Side-chain swaps in a minibinder against a BrnT family toxin

The target is a BrnT family toxin from Caulobacterales: MKVGFDPGKDASNRAKHGLSLADADLGDWKAAFIALDDRRDYGEFRWYAYLPIDGRVHVAIYTERGDVTWMISLRRANAREVRKYDELRRR

The starting design is a 65-residue minibinder: QKTKKEKLIKFLAVAKEIAKKLGSKTLLKMVNQVSRPLEKGGIILNNKAVRQKLLDQIDKEIEKQ

Backbone model:
Amino acid sequence: MKVGFDPGKDASNRAKHGLSLADADLGDWKAAFIALDDRRDYGEFRWYAYLPIDGRVHVAIYTERGDVTWMISLRRANAREVRKYDELRRR
Amino acid sequence: QKTKKEKLIKFLAVAKEIAKKLGSKTLLKMVNQVSRPLEKGGIILNNKAVRQKLLDQIDKEIEKQ
Repeated sequence: MKVGFDPGKDASNRAKHGLSLADADLGDWKAAFIALDDRRDYGEFRWYAYLPIDGRVHVAIYTERGDVTWMISLRRANAREVRKYDELRRR
Repeated sequence: QKTKKEKLIKFLAVAKEIAKKLGSKTLLKMVNQVSRPLEKGGIILNNKAVRQKLLDQIDKEIEKQ
């Protein structure tokens, strides 16, 4: 898949979370649970996803720009979020 | 779950045709922004919110006519 991001955001994400935004390309998007953030008018669709990467659930914030998945934030899921992901999978 | 995904796909096809008839690049972009996550195979948790956001934009585009 095509992944894009702002280099400044990537540097910040690496500093905060120890992950490159490019790592989203390694995700198992077929197993992702995705929600639209509809609480604000961003002028575009902004998504957040519970995304498995190498068997570990992550939280990805992103938008779609043409055929590019434009990454905003990527971090490991906390314990509560992992439990939520597991609950969603069992449905 | 399949039924919800299928209904959203059908809705997107209609929204795409409306965008073409209205000549709305904005609406076409928004349709693509929903189609792309679905093409990846993921599950969208708040389909109603997605449909409503598209319907709101359709209404805006029609008012411009």

The site consists mainly of target strands and their neighbouring loops. The binder's second helix crosses target Phe45, Trp47 and Glu64, the following loop pairs with the target backbone at Ala32 and Ile34, and the third helix rests against target Leu36, Phe45 and Trp47. All structures and outcomes here are model predictions, untested by experiment. Each variant is compared with the incumbent, the best design up to that point.

1. Annotation for Ile43Thr: predicted to be affinity-enhancing. Either side chain at this loop position touches target Phe33, while the backbone hydrogen-bonds to target Ala32 and Ile34. Threonine keeps the β-branched shape that suits strand pairing with less hydrophobic surface, but the unchanged local contacts do not explain the gain. Elsewhere, binder Lys53 reaches target Leu36 and forms a salt bridge with target Asp41. This variant becomes the incumbent.

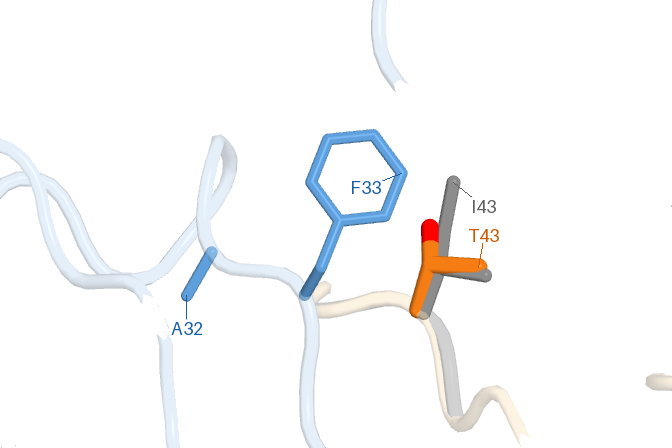
Ile43Thr beside target Ala32 and Phe33, with the old side chain gray, the new one orange and target residues blue. These views use one predicted model apiece and draw its polar contacts as dashes; the description keeps to bonds found in a majority of the models.

2. For the Arg36Met variant, the predicted affinity declines. From the second helix, arginine makes a salt bridge with target Glu64 and hydrogen bonds to target Thr69 and the backbone of Gly66 and Asp67. Methionine still lies along target Glu64 and Asp67 but supplies none of these polar interactions, the likely cost. Arginine stays.

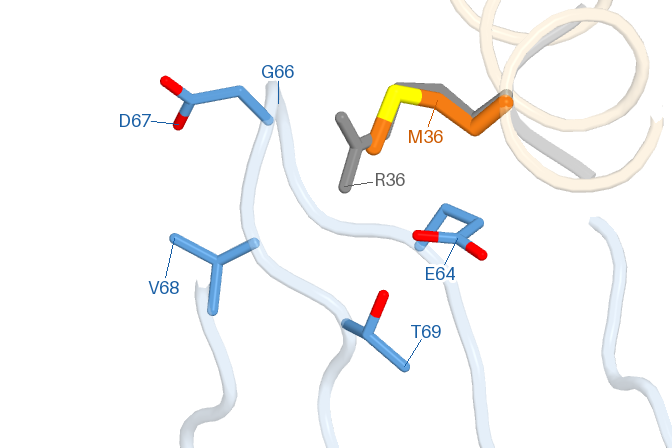
Arg36Met with target Glu64, Gly66, Asp67, Val68 and Thr69.

3. The Leu54Met variant is expected to bind the target about equally. Both residues rest on target Phe45 from the third helix, so a flexible hydrophobic chain seems to cover the ring as well as a branched one. The incumbent keeps leucine.

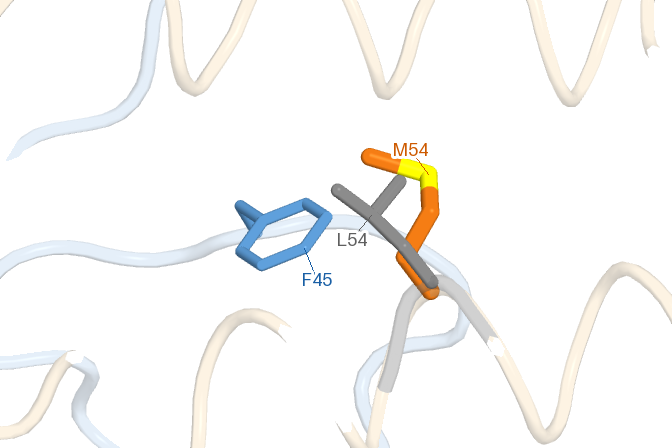
Leu54Met next to target Phe45.

4. Annotation for Lys29Arg: predicted to be affinity-neutral. Lysine, in the second helix, has no persistent partner, and arginine only grazes target Gly43 and Glu44. The swap preserves the charge at an apparently peripheral position and is not adopted.

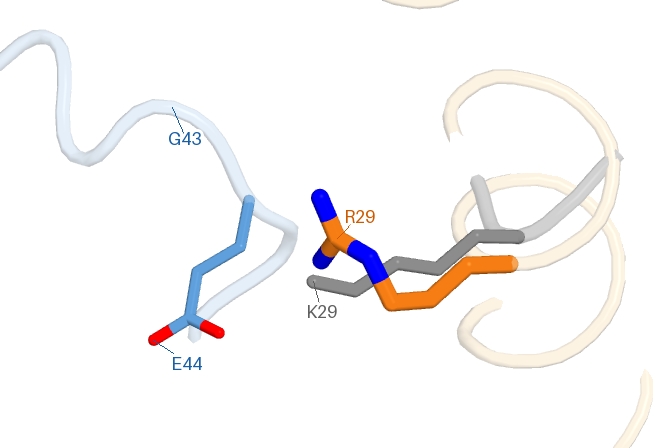
Lys29Arg near target Gly43 and Glu44.

5. For the Arg36Ile variant, the computed affinity declines sharply. Arginine's salt bridge and hydrogen bonds vanish, leaving only contact with target Glu64, and binder Lys40 parts from target Trp29. Isoleucine is shorter than methionine, misses target Asp67 and suits a helix less well, which may explain the heavier penalty. The incumbent stands.

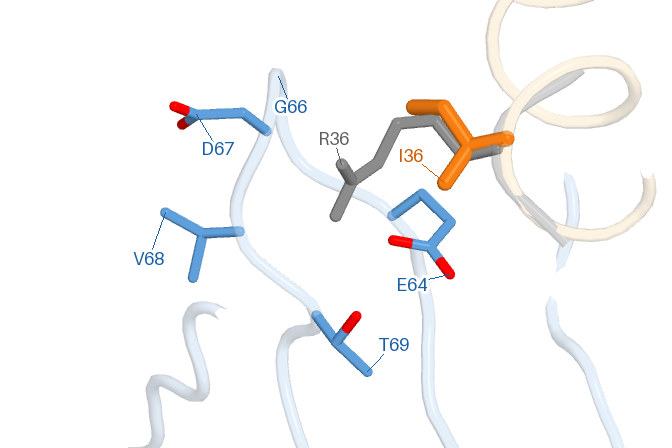
Arg36Ile with target Glu64, Gly66, Asp67, Val68 and Thr69.

6. The Val50Asp variant is predicted to bind the target far worse. Valine, in the third helix, nestles among target Leu36, Phe45 and Trp47; with aspartate, the binder cannot be placed reliably on the target. A plausible cause is the cost of stripping water from a carboxylate in such nonpolar surroundings. The swap is discarded.

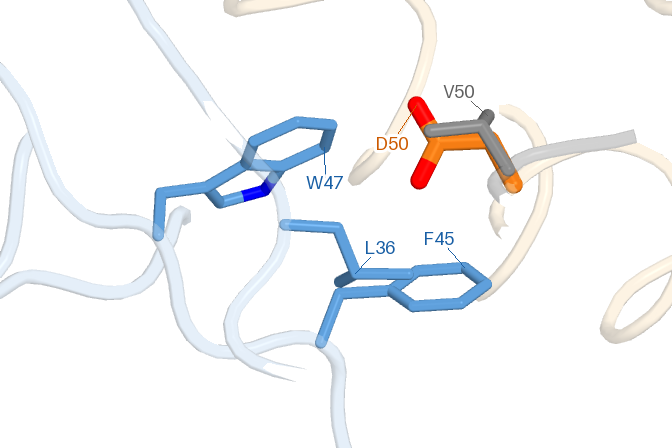
Val50Asp with target Leu36, Phe45 and Trp47.

7. Annotation for Lys40Leu: predicted to be affinity-reducing. Lysine, late in the second helix, touches target Met1 and Trp29, ion-pairs with target Glu64 and hydrogen-bonds to target Thr69. Leucine retains only the Trp29 contact, and binder Arg36 loses its bond to the target Gly66 backbone. Hydrophobic contact seems a poor substitute for the amino group, and lysine remains.

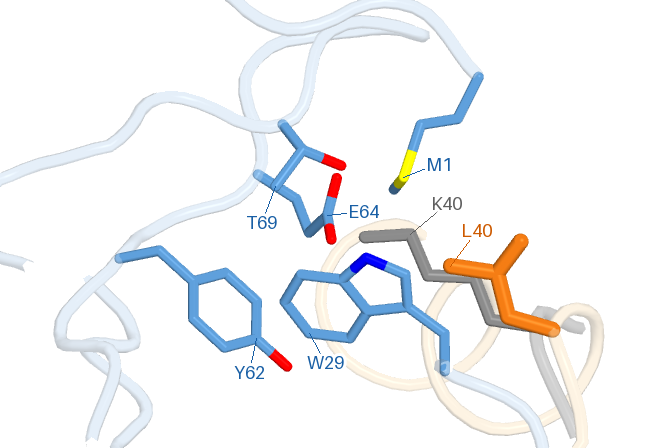
Lys40Leu with target Met1, Trp29, Tyr62, Glu64 and Thr69.

8. For the Gln33Asn variant, the modelled affinity declines. Glutamine reaches from the second helix to hydrogen-bond with the backbone of target Phe45 and Glu64. Asparagine, one methylene shorter, keeps the Glu64 bond and bonds to target Trp47 and Thr63, but misses the Phe45 backbone. The salt bridge from binder Lys53 to target Asp41 also goes. Reach appears to matter alongside amide chemistry, so glutamine is kept.

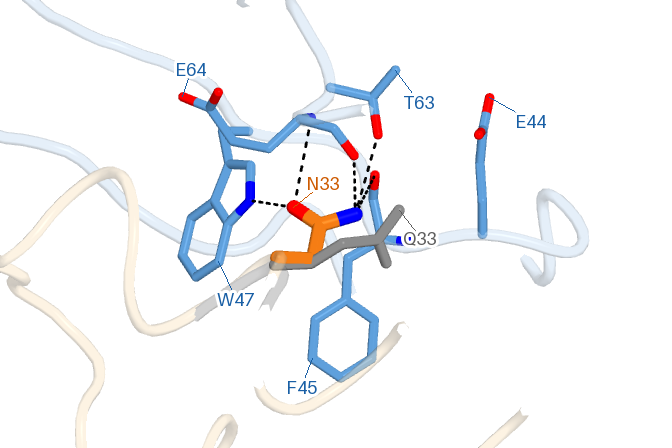
Gln33Asn with target Glu44, Phe45, Trp47, Thr63 and Glu64.

9. The Val50Ile variant binds the target worse, by prediction. Isoleucine keeps valine's contacts with target Leu36 and Trp47 but loses Phe45. Binder Gly42 gains a backbone bond to target Trp29, while binder Ile44 leaves target Trp47 and binder Lys53 loses its salt bridge. The extra carbon may unsettle a close fit, and the incumbent is unchanged.

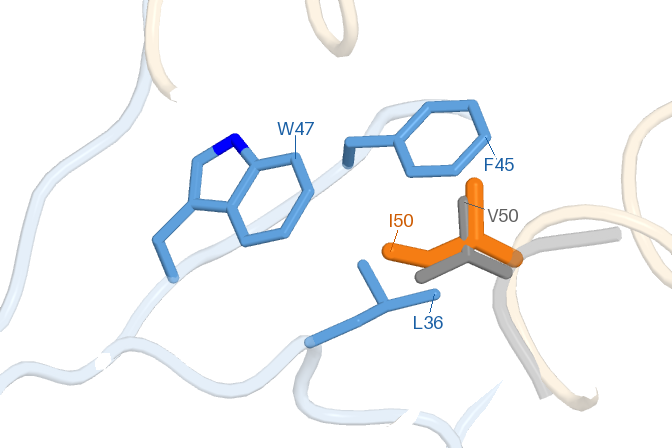
Val50Ile with target Leu36, Phe45 and Trp47.

10. Annotation for Arg36Tyr: predicted to be strongly affinity-reducing. The ring lies against target Glu64, Gly66 and Asp67 without reproducing arginine's salt bridge or hydrogen bonds. Binder Gly42 again gains its bond to target Trp29, and binder Lys53 again loses target Asp41. As with methionine and isoleucine, occupying this acidic patch seems insufficient without a charged hydrogen-bond donor. Arginine is retained.

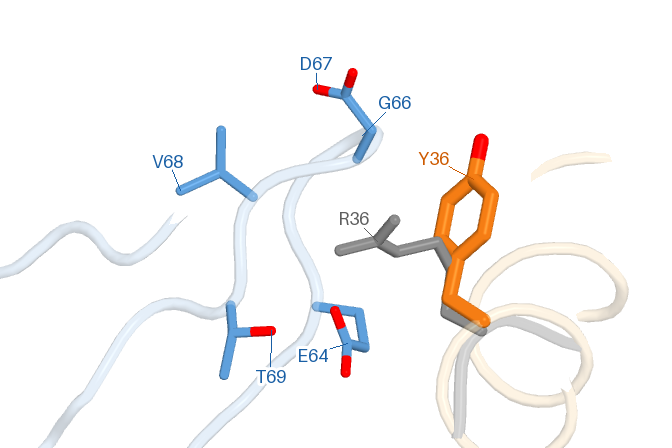
Arg36Tyr with target Glu64, Gly66, Asp67, Val68 and Thr69.

11. For the Gly42Val variant, the predicted affinity improves. Glycine, in the binder loop, only skims the surface, whereas valine settles against target Trp29, Ala32 and Ile34. Binder Pro37, Ile44 and Leu45 also gain contact with target Ile34. Filling this hydrophobic space apparently outweighs the loss of binder Lys40's contact with target Trp29 and binder Lys53's salt bridge. The new incumbent carries Gly42Val/Ile43Thr.

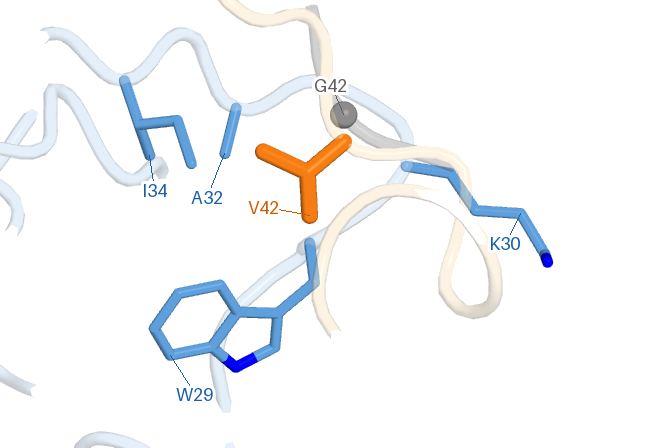
Gly42Val with target Trp29, Lys30, Ala32 and Ile34.

12. The Val50Leu variant is expected to bind the target worse. In this incumbent, valine touches target Phe45 and Trp47. Leucine adds target Leu36, and binder Lys53 meets target Asp38, so the contacts alone do not explain the decline. Together with the isoleucine result, it suggests limited room for a larger side chain. Valine stays.

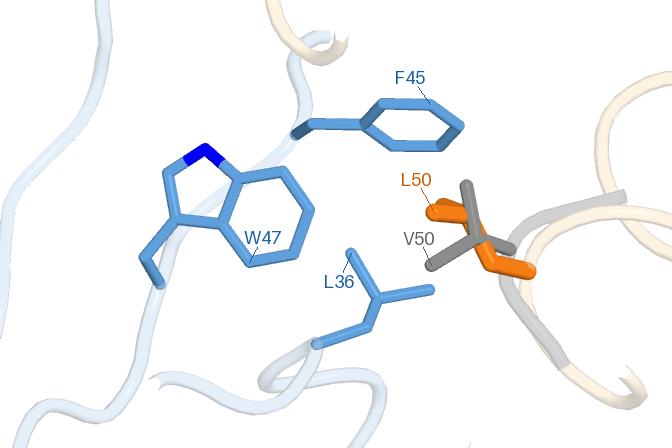
Val50Leu with target Leu36, Phe45 and Trp47.

13. Annotation for Lys40Gly: predicted to be affinity-reducing. Removing the side chain forfeits contact with target Met1, the salt bridge to Glu64 and the hydrogen bond to Thr69, leaving a new backbone bond to target Lys30. Glycine may also loosen the helix, but leucine's similar result points to the missing amino group. The swap is dropped.

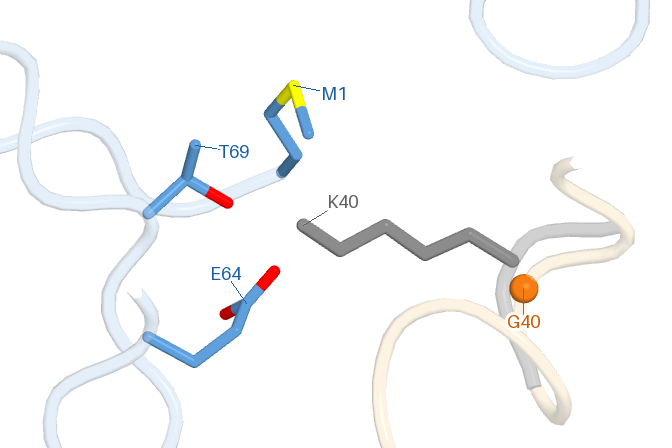
Lys40Gly with target Met1, Glu64 and Thr69.

14. For the Pro37Leu variant, the computed affinity falls steeply. Proline, in the second helix, fits against target Ile34, Trp47 and Glu64. Leucine loses Glu64, and binder Gln33, a turn away, loses its hydrogen bonds to target Phe45, Trp47 and Thr63. Proline's compact ring, or the backbone shape it imposes, probably keeps that glutamine in position. The incumbent holds.

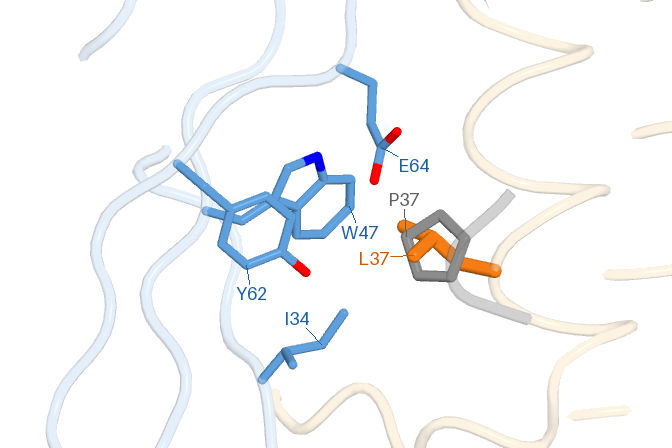
Pro37Leu with target Ile34, Trp47, Tyr62 and Glu64.

15. The Ala49Lys variant is modelled as binding the target about equally. Alanine, in the third helix, just brushes target Leu36, while lysine extends to a salt bridge with target Asp38. Ion pairs at an interface edge often repay little more than the cost of displacing water and ordering a side chain, as may happen here. Alanine is kept.

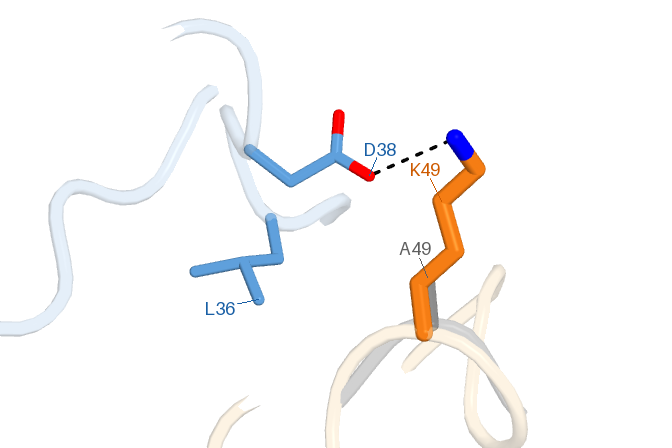
Ala49Lys near target Leu36 and Asp38.

16. Annotation for Leu45Tyr: predicted to be affinity-neutral. Tyrosine preserves this loop residue's backbone bond to target Ile34 and its contacts with target Phe33, Ile34, Ala35 and Leu88, and adds target Tyr50. However, binder Gln33 loses its bond to target Thr63, and binder Arg36 its links to target Glu64 and the Asp67 backbone. Gains and losses may cancel, and leucine remains.

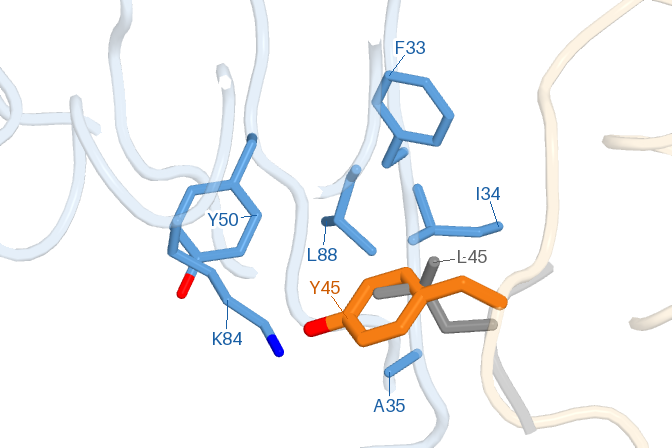
Leu45Tyr with target Phe33, Ile34, Ala35, Tyr50, Lys84 and Leu88.

17. For the Asn46Asp variant, the predicted affinity improves. In the incumbent this loop asparagine no longer has a steady target contact, and aspartate makes none either. Elsewhere, binder Gln33 gains a hydrogen bond to target Glu44, and binder Lys60 a salt bridge with target Asp41. The benefit is presumably indirect, perhaps through the shape of the loop leading into the third helix, though the contacts do not establish this. The swap joins the incumbent.

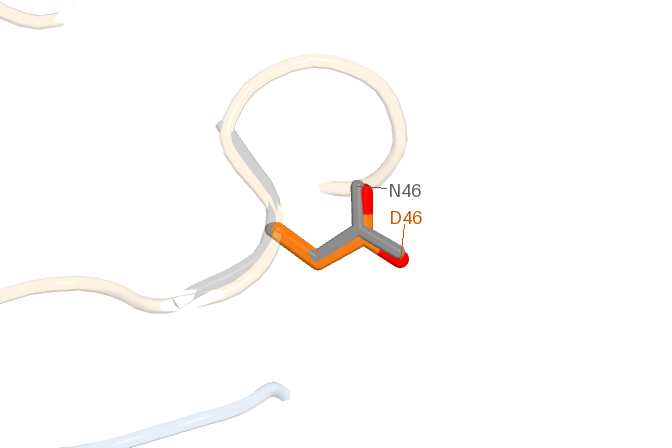
Close-up of Asn46Asp, with no target residue near enough to be drawn.

18. The Ile44Trp variant is predicted to bind the target far worse. Both side chains reach from the loop to target Ile34 and Trp47, but with tryptophan, binder Val42 loses contact with target Ala32. That change seems small for so large a penalty; the bulky indole may crowd the loop. Isoleucine is retained.

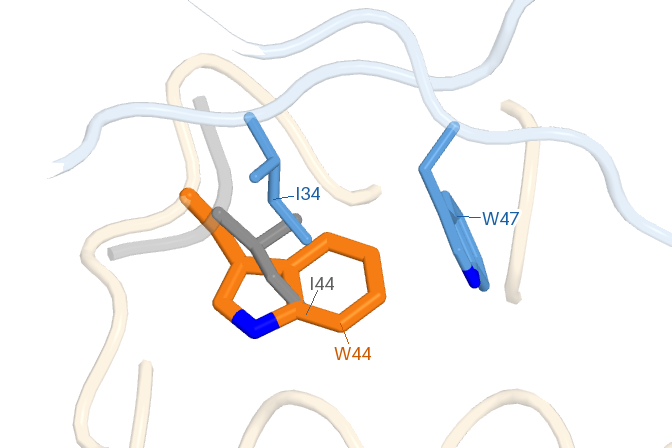
Ile44Trp with target Ile34 and Trp47.

The best design overall is Gly42Val/Ile43Thr/Asn46Asp, with a confidently modelled interface and a predicted affinity far better than that of the starting design: QKTKKEKLIKFLAVAKEIAKKLGSKTLLKMVNQVSRPLEKGVTILDNKAVRQKLLDQIDKEIEKQ

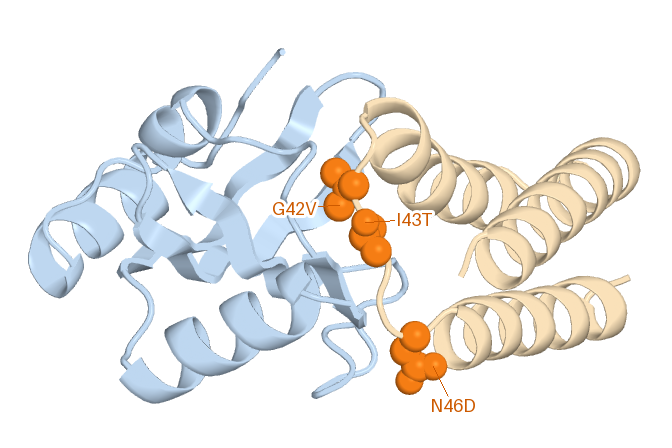
The final complex, with the target pale blue, the binder pale orange and the side chains that differ from the start as orange spheres.

The predictions favor a binder that combines close hydrophobic fit with well-placed polar groups. Around target Glu64 and the adjoining turn, they call for long, positively charged donors, binder Arg36 and Lys40. Binder Gln33 supplies an amide with enough reach for the target backbone, apparently supported by Pro37. Over target Ile34, Phe45 and Trp47, they favor modest aliphatic side chains: valine at binder positions 42 and 50, isoleucine at 44, and leucine or methionine at 54. The binder loop should keep its backbone pairing with target Ala32 and Ile34, with threonine preferred at 43, leucine or tyrosine accepted at 45, and aspartate preferred at 46.

The models disfavor uncharged replacements at binder positions 36 and 40, a shorter amide at 33, leucine at 37, tryptophan at 44, and either negative charge or added bulk at 50. Peripheral contacts from binder positions 29 and 49 bring no clear predicted benefit.